The target was a tail terminator protein from an unclassified Caudoviricetes phage, possibly a single domain of it: MTAPTITAIRENTEDATLGVLPYEIEIRGQFEPSVKVVRTMDLETGSMSVSVQTPVADGKPLLSLSAMDQVARRILPGARVLMSSKAHGAVKRRIYAADSH

The starting binder was a 118-residue nanobody (VHH): QVQLVESGGGLVQPGGSLRLSCAASGFLFSFADMNWYRQVPGQGLEWVTSIDSFGATSYADSVKGRFTVSRDNPKSTVSLQMNSLKPEDTGVYYCMADQWYRPGRKHWGQGTQVTVSS

Predicted complex (target, then binder):
Amino acid sequence: MTAPTITAIRENTEDATLGVLPYEIEIRGQFEPSVKVVRTMDLETGSMSVSVQTPVADGKPLLSLSAMDQVARRILPGARVLMSSKAHGAVKRRIYAADSH
Amino acid sequence: QVQLVESGGGLVQPGGSLRLSCAASGFLFSFADMNWYRQVPGQGLEWVTSIDSFGATSYADSVKGRFTVSRDNPKSTVSLQMNSLKPEDTGVYYCMADQWYRPGRKHWGQGTQVTVSS
Repeated sequence: MTAPTITAIRENTEDATLGVLPYEIEIRGQFEPSVKVVRTMDLETGSMSVSVQTPVADGKPLLSLSAMDQVARRILPGARVLMSSKAHGAVKRRIYAADSH
Repeated sequence: QVQLVESGGGLVQPGGSLRLSCAASGFLFSFADMNWYRQVPGQGLEWVTSIDSFGATSYADSVKGRFTVSRDNPKSTVSLQMNSLKPEDTGVYYCMADQWYRPGRKHWGQGTQVTVSS
């Protein structure tokens, strides 16, 4: 089984709220709603972060950790992992921020 | 502005059923983990059930097999089906949203009263 190929990363401005911009992810040309991606701005400091969540089945995340990193860095260049959840239950989550701020 | 509004509480006889609903607005509902808590008379605040952003559920031992949590992301609602109700289920039930992508961003509803009494 080959790793999923991410074919698009698009802003979802229709569902945006103040300081929160969700993204839509396509894998092999198909929108993958089980992958959750959001860019968040701290309204007091202007600091930006990206959060990525992927489903996990049988201990295997749908997005590899490197694929999660690639998505995050495409949205926020220079982003580094701030938090990474253990792959417990149904999801793996990572929060990214750019240190150059 | 984040709002969570619970409804569906009431008075019911032991063995009866109620369906609670939580209507959410002002945040990215489909990304949030949703929770039900209750304040039982003579006890502190008690976690009842959770449903994460994928729909995975977990339950307190005291309610397993009797309560079912569900969410409807297009309608931004969380529901709690409560069956085989007991007097010890009496309390104020609160919906709580956890915006995991914003640590410390928990939001609470006002609560809805459930009373199980003969």

The site lay mainly on the target's β-strands. There, target V20, P22, V37 and V38 offered nonpolar surface beside a more polar stretch that included S51, Q53 and R93. The binder approached with all three complementarity-determining regions (CDRs). Residues are numbered sequentially along each chain, without an antibody numbering scheme.

All structures and effects on binding described here came from computation, and none was measured. Each variant was compared with the template, meaning the best design up to that point.

## Variant 1: W100→F

Binder W100, in CDR3, lay against target S51, Q53 and R93. The predicted binding outlook for W100→F was negative. The variant could not be placed reliably on the target, perhaps because the smaller ring covered less of this surface than the indole. Tryptophan was retained.

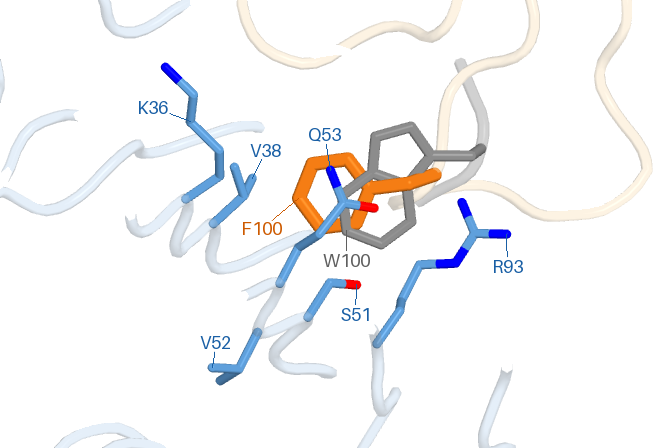
W100→F near target S51, Q53 and R93, with the old side chain gray, the new one orange and target residues blue. The close-ups each come from a single predicted structure, whose polar contacts are dashed; the description keeps to bonds found in a majority of the models.

## Variant 2: P103→R

Binder P103, in CDR3, had no persistent contact with the target. There was reason to expect that P103→R would make binding neither stronger nor weaker. The arginine only grazed target L82 and I95, apparently adding little, while binder F31 lost contact with target P22. The template was unchanged.

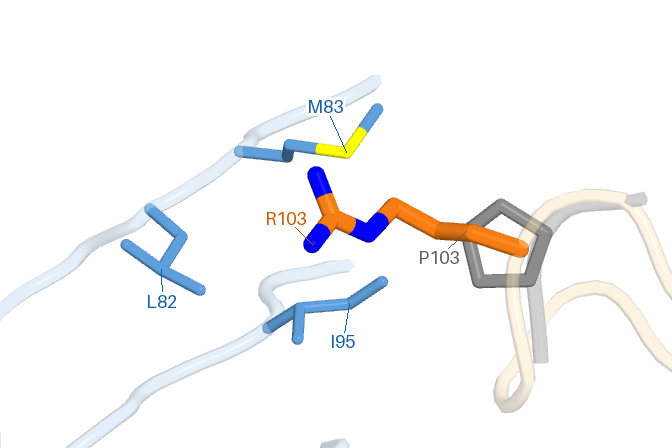
P103→R with target L82, M83 and I95.

## Variant 3: D33→G

Binder D33, in CDR1, formed a salt bridge with target R93. Against the template, D33→G was predicted to bind far more weakly. No dependable binding mode emerged. Glycine removed the carboxylate and may also have loosened the loop, and the substitution was dropped.

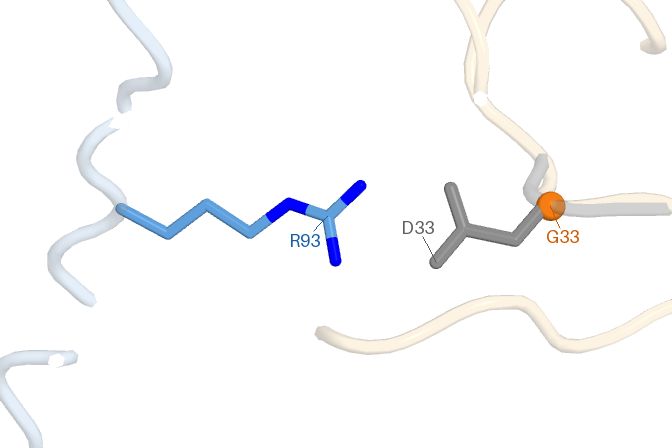
D33→G with target R93, the variant superimposed on the earlier design's pose.

## Variant 4: S53→K

Binder S53, in CDR2, hydrogen-bonded to target Q53. With S53→K in place, the binder was predicted to fall far short of the template, and its position on the target was uncertain. A long, positive side chain probably suited neither the space nor the nearby charges of target K36 and R93. Serine stayed.

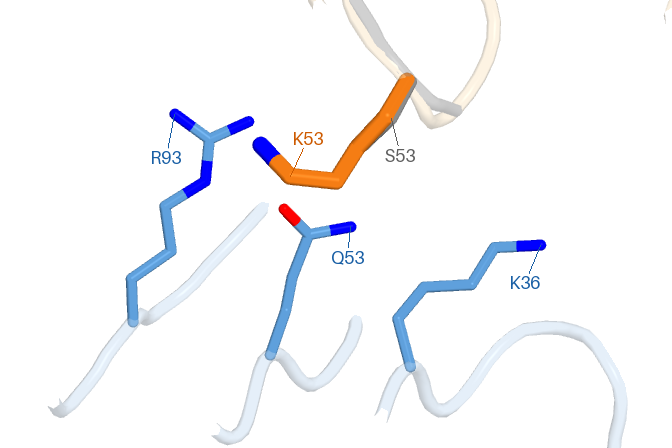
S53→K with target K36, Q53 and R93, the variant superimposed on the earlier design's pose.

## Variant 5: F54→Q

Binder F54, in CDR2, rested on target S34, P55, A90 and V91. The F54→Q variant was the stronger predicted binder and became the template. Glutamine hydrogen-bonded to the backbone of target S34 and to target K92, while packing against target Q53 and P55. Binder D52 also gained a salt bridge with target K92. The amide seemed to satisfy polar groups that a phenyl ring could only cover.

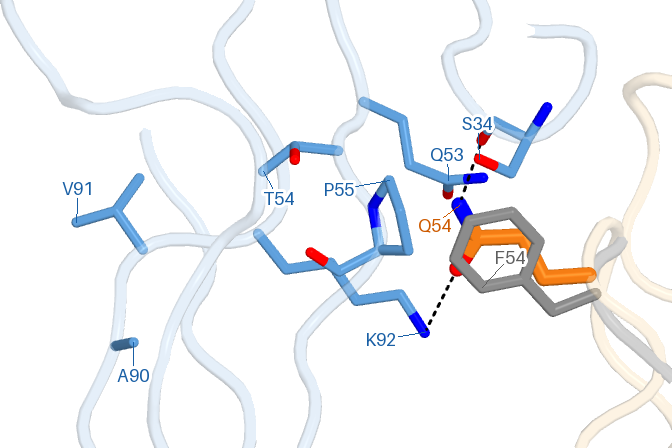
F54→Q with target S34, Q53, P55 and K92.

## Variant 6: D33→Y

This substitution put an aromatic ring in place of binder D33, the salt-bridge partner of target R93. D33→Y registered as a large regression in predicted binding, with no well-defined complex, and was discarded. Since both a tiny and a bulky neutral residue had fared poorly, the negative charge was probably what mattered.

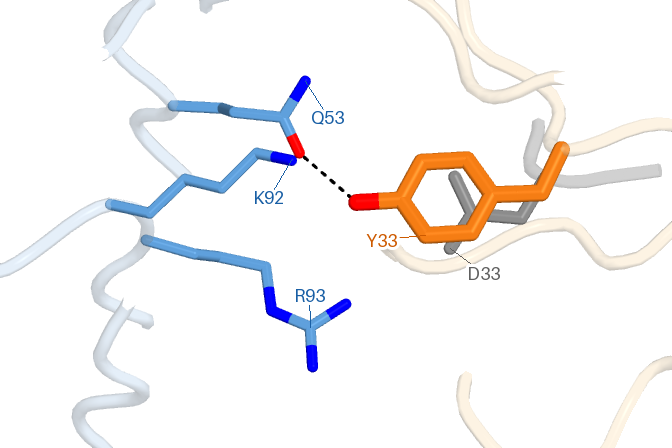
D33→Y with target Q53, K92 and R93.

## Variant 7: Y101→S

Binder Y101, in CDR3, covered target V20, V38 and T40. The computed outlook for Y101→S was strongly negative, and the variant had no credible docked arrangement. Serine kept a hydroxyl but presumably could not reach across this largely nonpolar patch. Tyrosine was kept.

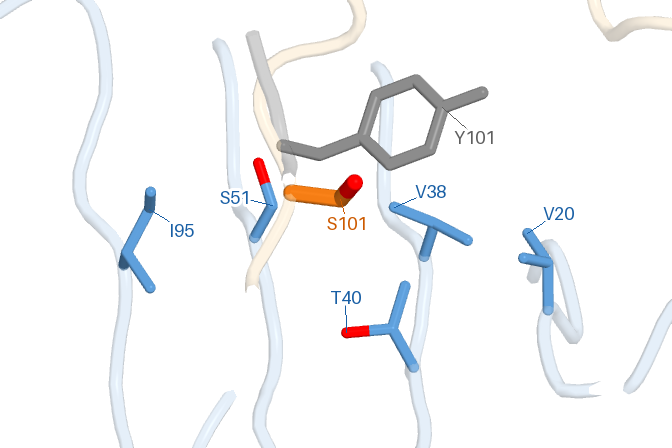
Y101→S with target V20, V38 and T40.

## Variant 8: D52→E

Binder D52, in CDR2, was ion-paired with target K92. D52→E was expected to leave binding about the same. Glutamate made the same salt bridge, suggesting that the flexible lysine could accommodate the extra methylene. The template kept its aspartate.

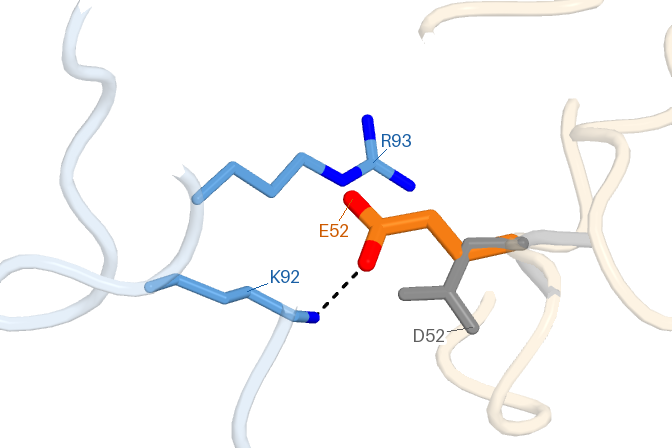
D52→E with target K92 and R93.

## Variant 9: S53→T

This substitution added a methyl group to binder S53, whose hydrogen-bond partner was target Q53. In predicted binding, S53→T and the template were roughly equivalent. Threonine preserved the hydrogen bond, which likely explained the tolerance. Binder L28 gained contact with target D15, and binder F31 lost contact with target V37. The substitution was not carried forward.

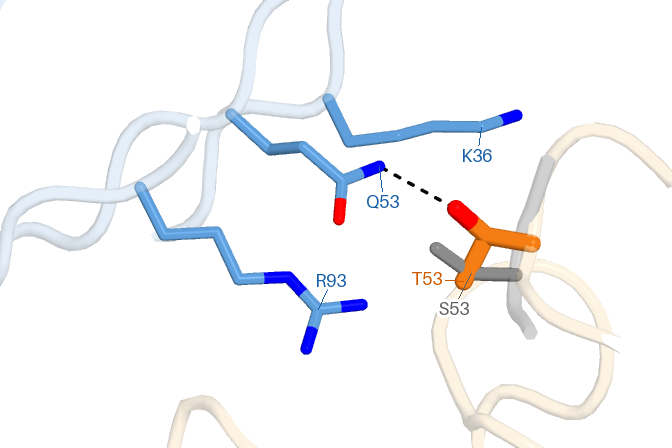
S53→T with target K36, Q53 and R93.

## Variant 10: A56→E

Binder A56, in CDR2, made no lasting contact with the target. With A56→E in place, the modelled binder appeared to outbind the template, and it took over that role. Glutamate packed against target H88 and hydrogen-bonded to it. The longer side chain evidently reached a loop beyond alanine's range, and its charge may have suited the neighborhood of target K92.

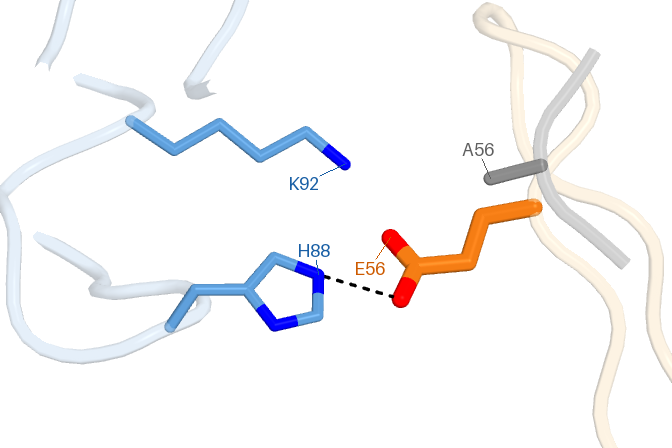
A56→E with target H88 and K92.

## Variant 11: Y101→L

In this template, binder Y101 lay on target V20 and V38. The Y101→L variant was the weaker predicted binder and was set aside. Leucine touched target V38 and T40 but missed V20. Binder W100 exchanged its packing on target S51 and Q53 for contacts with target R94 and I95, plus a backbone hydrogen bond to target S51. Binder Q54 also lost its packing on target Q53. Nonpolar character alone seemed insufficient to replace the broad ring.

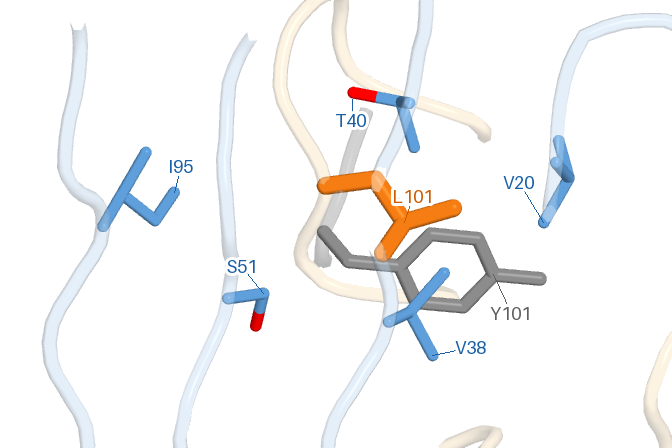
Y101→L with target V20, V38 and T40.

## Variant 12: S53→V

Binder S53 now hydrogen-bonded to both Q53 and R93 of the target. S53→V was a regression in computed binding and was not adopted. Valine lost those bonds and leaned on target K36 instead. Binder W100 gained contact with target V52, while binder R102 lost contact with target V20. Valine is close in shape to the tolerated threonine, so the missing hydroxyl was the likely cause.

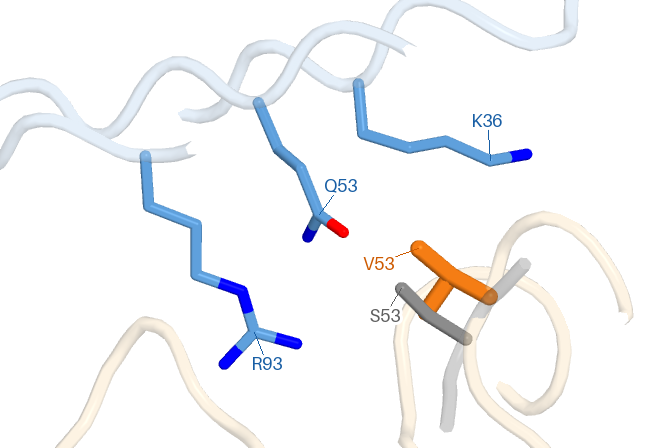
S53→V with target K36, Q53 and R93.

## Variant 13: S53→I

Here isoleucine replaced binder S53, the hydrogen-bond partner of target Q53 and R93. The predicted outlook for S53→I was strongly negative, and no trustworthy placement was found. Extra bulk probably compounded the loss of the hydroxyl. Serine again remained.

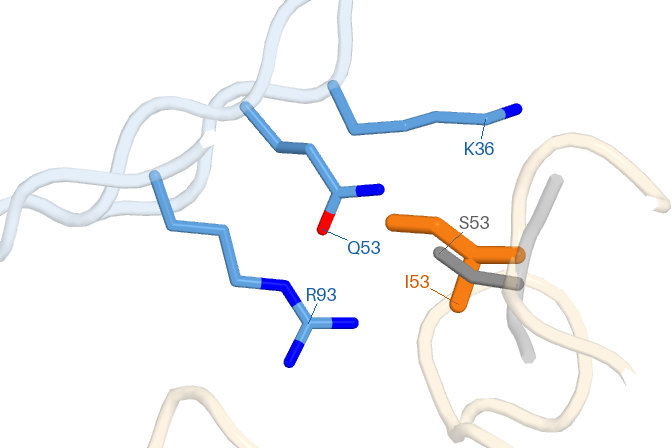
S53→I with target K36, Q53 and R93.

## Variant 14: Q54→N

Binder Q54 hydrogen-bonded to the backbone of target S34 and packed against target Q53 and P55. There was reason to expect that Q54→N would strengthen binding, and this variant became the template. Asparagine kept the backbone bond and also hydrogen-bonded to target Q53 and K92. In CDR3, binder P103 gained contact with target M83, and binder R102 lost contact with target V20. The shorter side chain may have positioned the amide better among its polar partners.

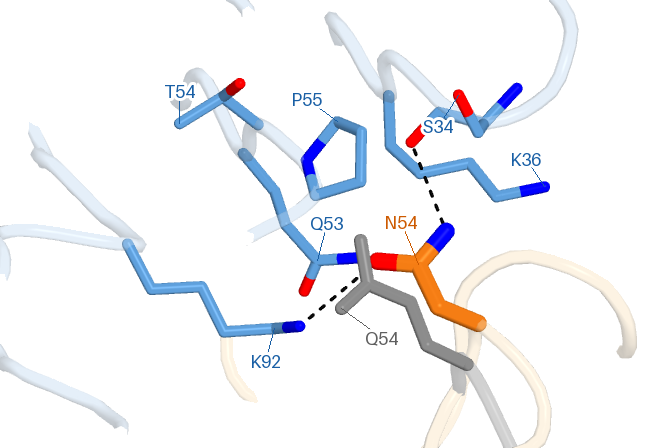
Q54→N with target S34, Q53 and K92.

## Variant 15: P103→R

By this stage, binder P103 sat against target M83 and I95. P103→R was predicted to be about equivalent to the template. Arginine formed a salt bridge with target D42 in place of that packing, and binder R102 regained contact with target V20. The gains and losses may have offset each other. Proline was retained.

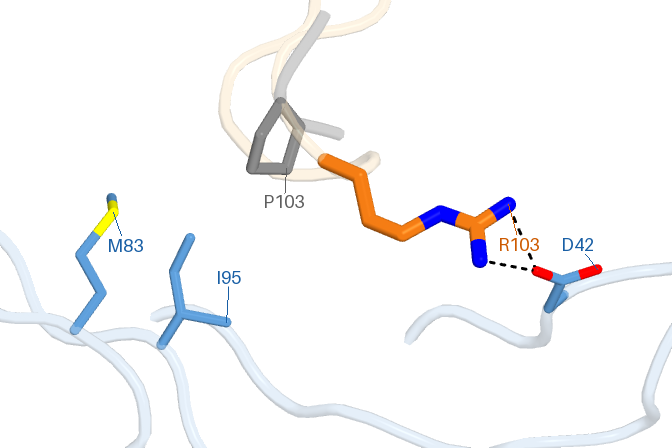
P103→R with target D42, M83 and I95.

## Variant 16: Y101→A

Binder Y101 was in contact with target V38 and T40. With Y101→A in place, the binder was predicted to underperform the template by a wide margin. Alanine only brushed target V38, T40 and S51. As with serine, the side chain was probably too short to cover the patch, and tyrosine stayed.

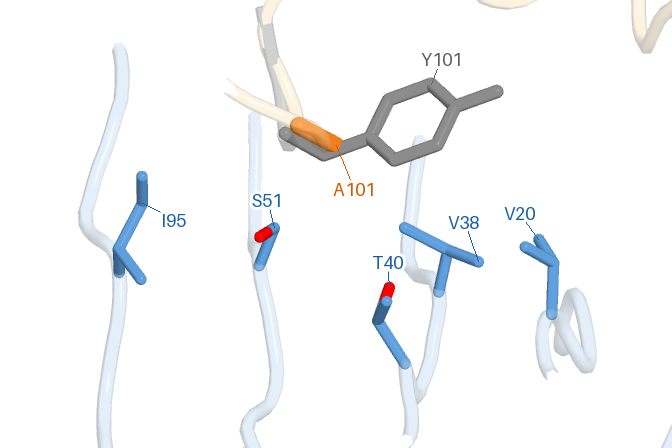
Y101→A with target V38, T40 and S51.

## Variant 17: P103→S

Serine was substituted for binder P103, which packed against target M83 and I95. The P103→S variant was predicted to bind about as well as the template, which was kept. Serine held no consistent target contact, although binder R102 again touched target V20. The proline's packing thus seemed dispensable.

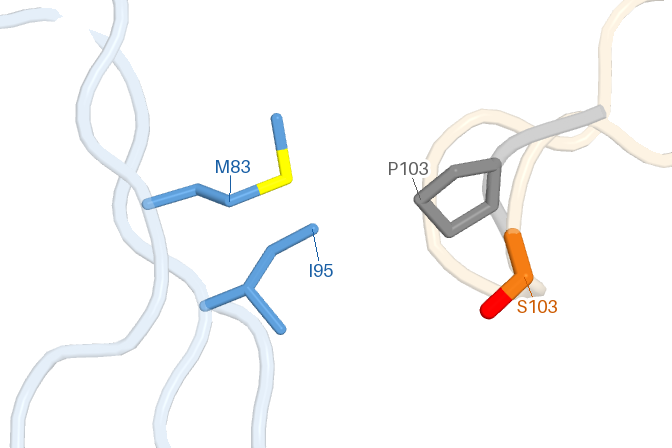
P103→S with target M83 and I95.

## Final design and target preferences

The best design overall was variant 14: QVQLVESGGGLVQPGGSLRLSCAASGFLFSFADMNWYRQVPGQGLEWVTSIDSNGETSYADSVKGRFTVSRDNPKSTVSLQMNSLKPEDTGVYYCMADQWYRPGRKHWGQGTQVTVSS

It carried F54→N, reached by way of glutamine, and A56→E. Its predicted binding was far better than that of the starting nanobody, and its modelled interface was of moderate confidence.

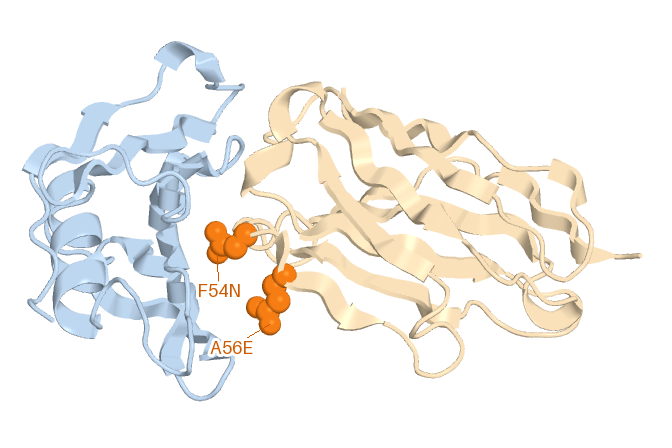
The final complex, with the target pale blue, the binder pale orange and side chains that differ from the start shown as orange spheres.

The predictions favored acidic and hydrogen-bonding side chains against the polar part of the site. Binder position 33 called for aspartate opposite target R93, and position 52 accepted either aspartate or glutamate opposite target K92. Binder position 53 needed a small hydroxyl residue, serine or threonine, facing target Q53. At binder position 54, a short amide was preferred for bonding to the backbone of target S34 and to target Q53 and K92. Glutamate at binder position 56 extended the interface to target H88.

In CDR3, the predictions favored large aromatics: binder W100 over target S51, Q53 and R93, and binder Y101 over target V38 and T40. Binder L28 and F31 covered the nonpolar surface around target P22, but their importance was untested. Binder position 103 accepted proline, arginine or serine about equally. The changes to avoid, by these predictions, were removing the charge at binder position 33, placing a nonpolar or long basic side chain at 53, and shrinking the aromatics at 100 or 101.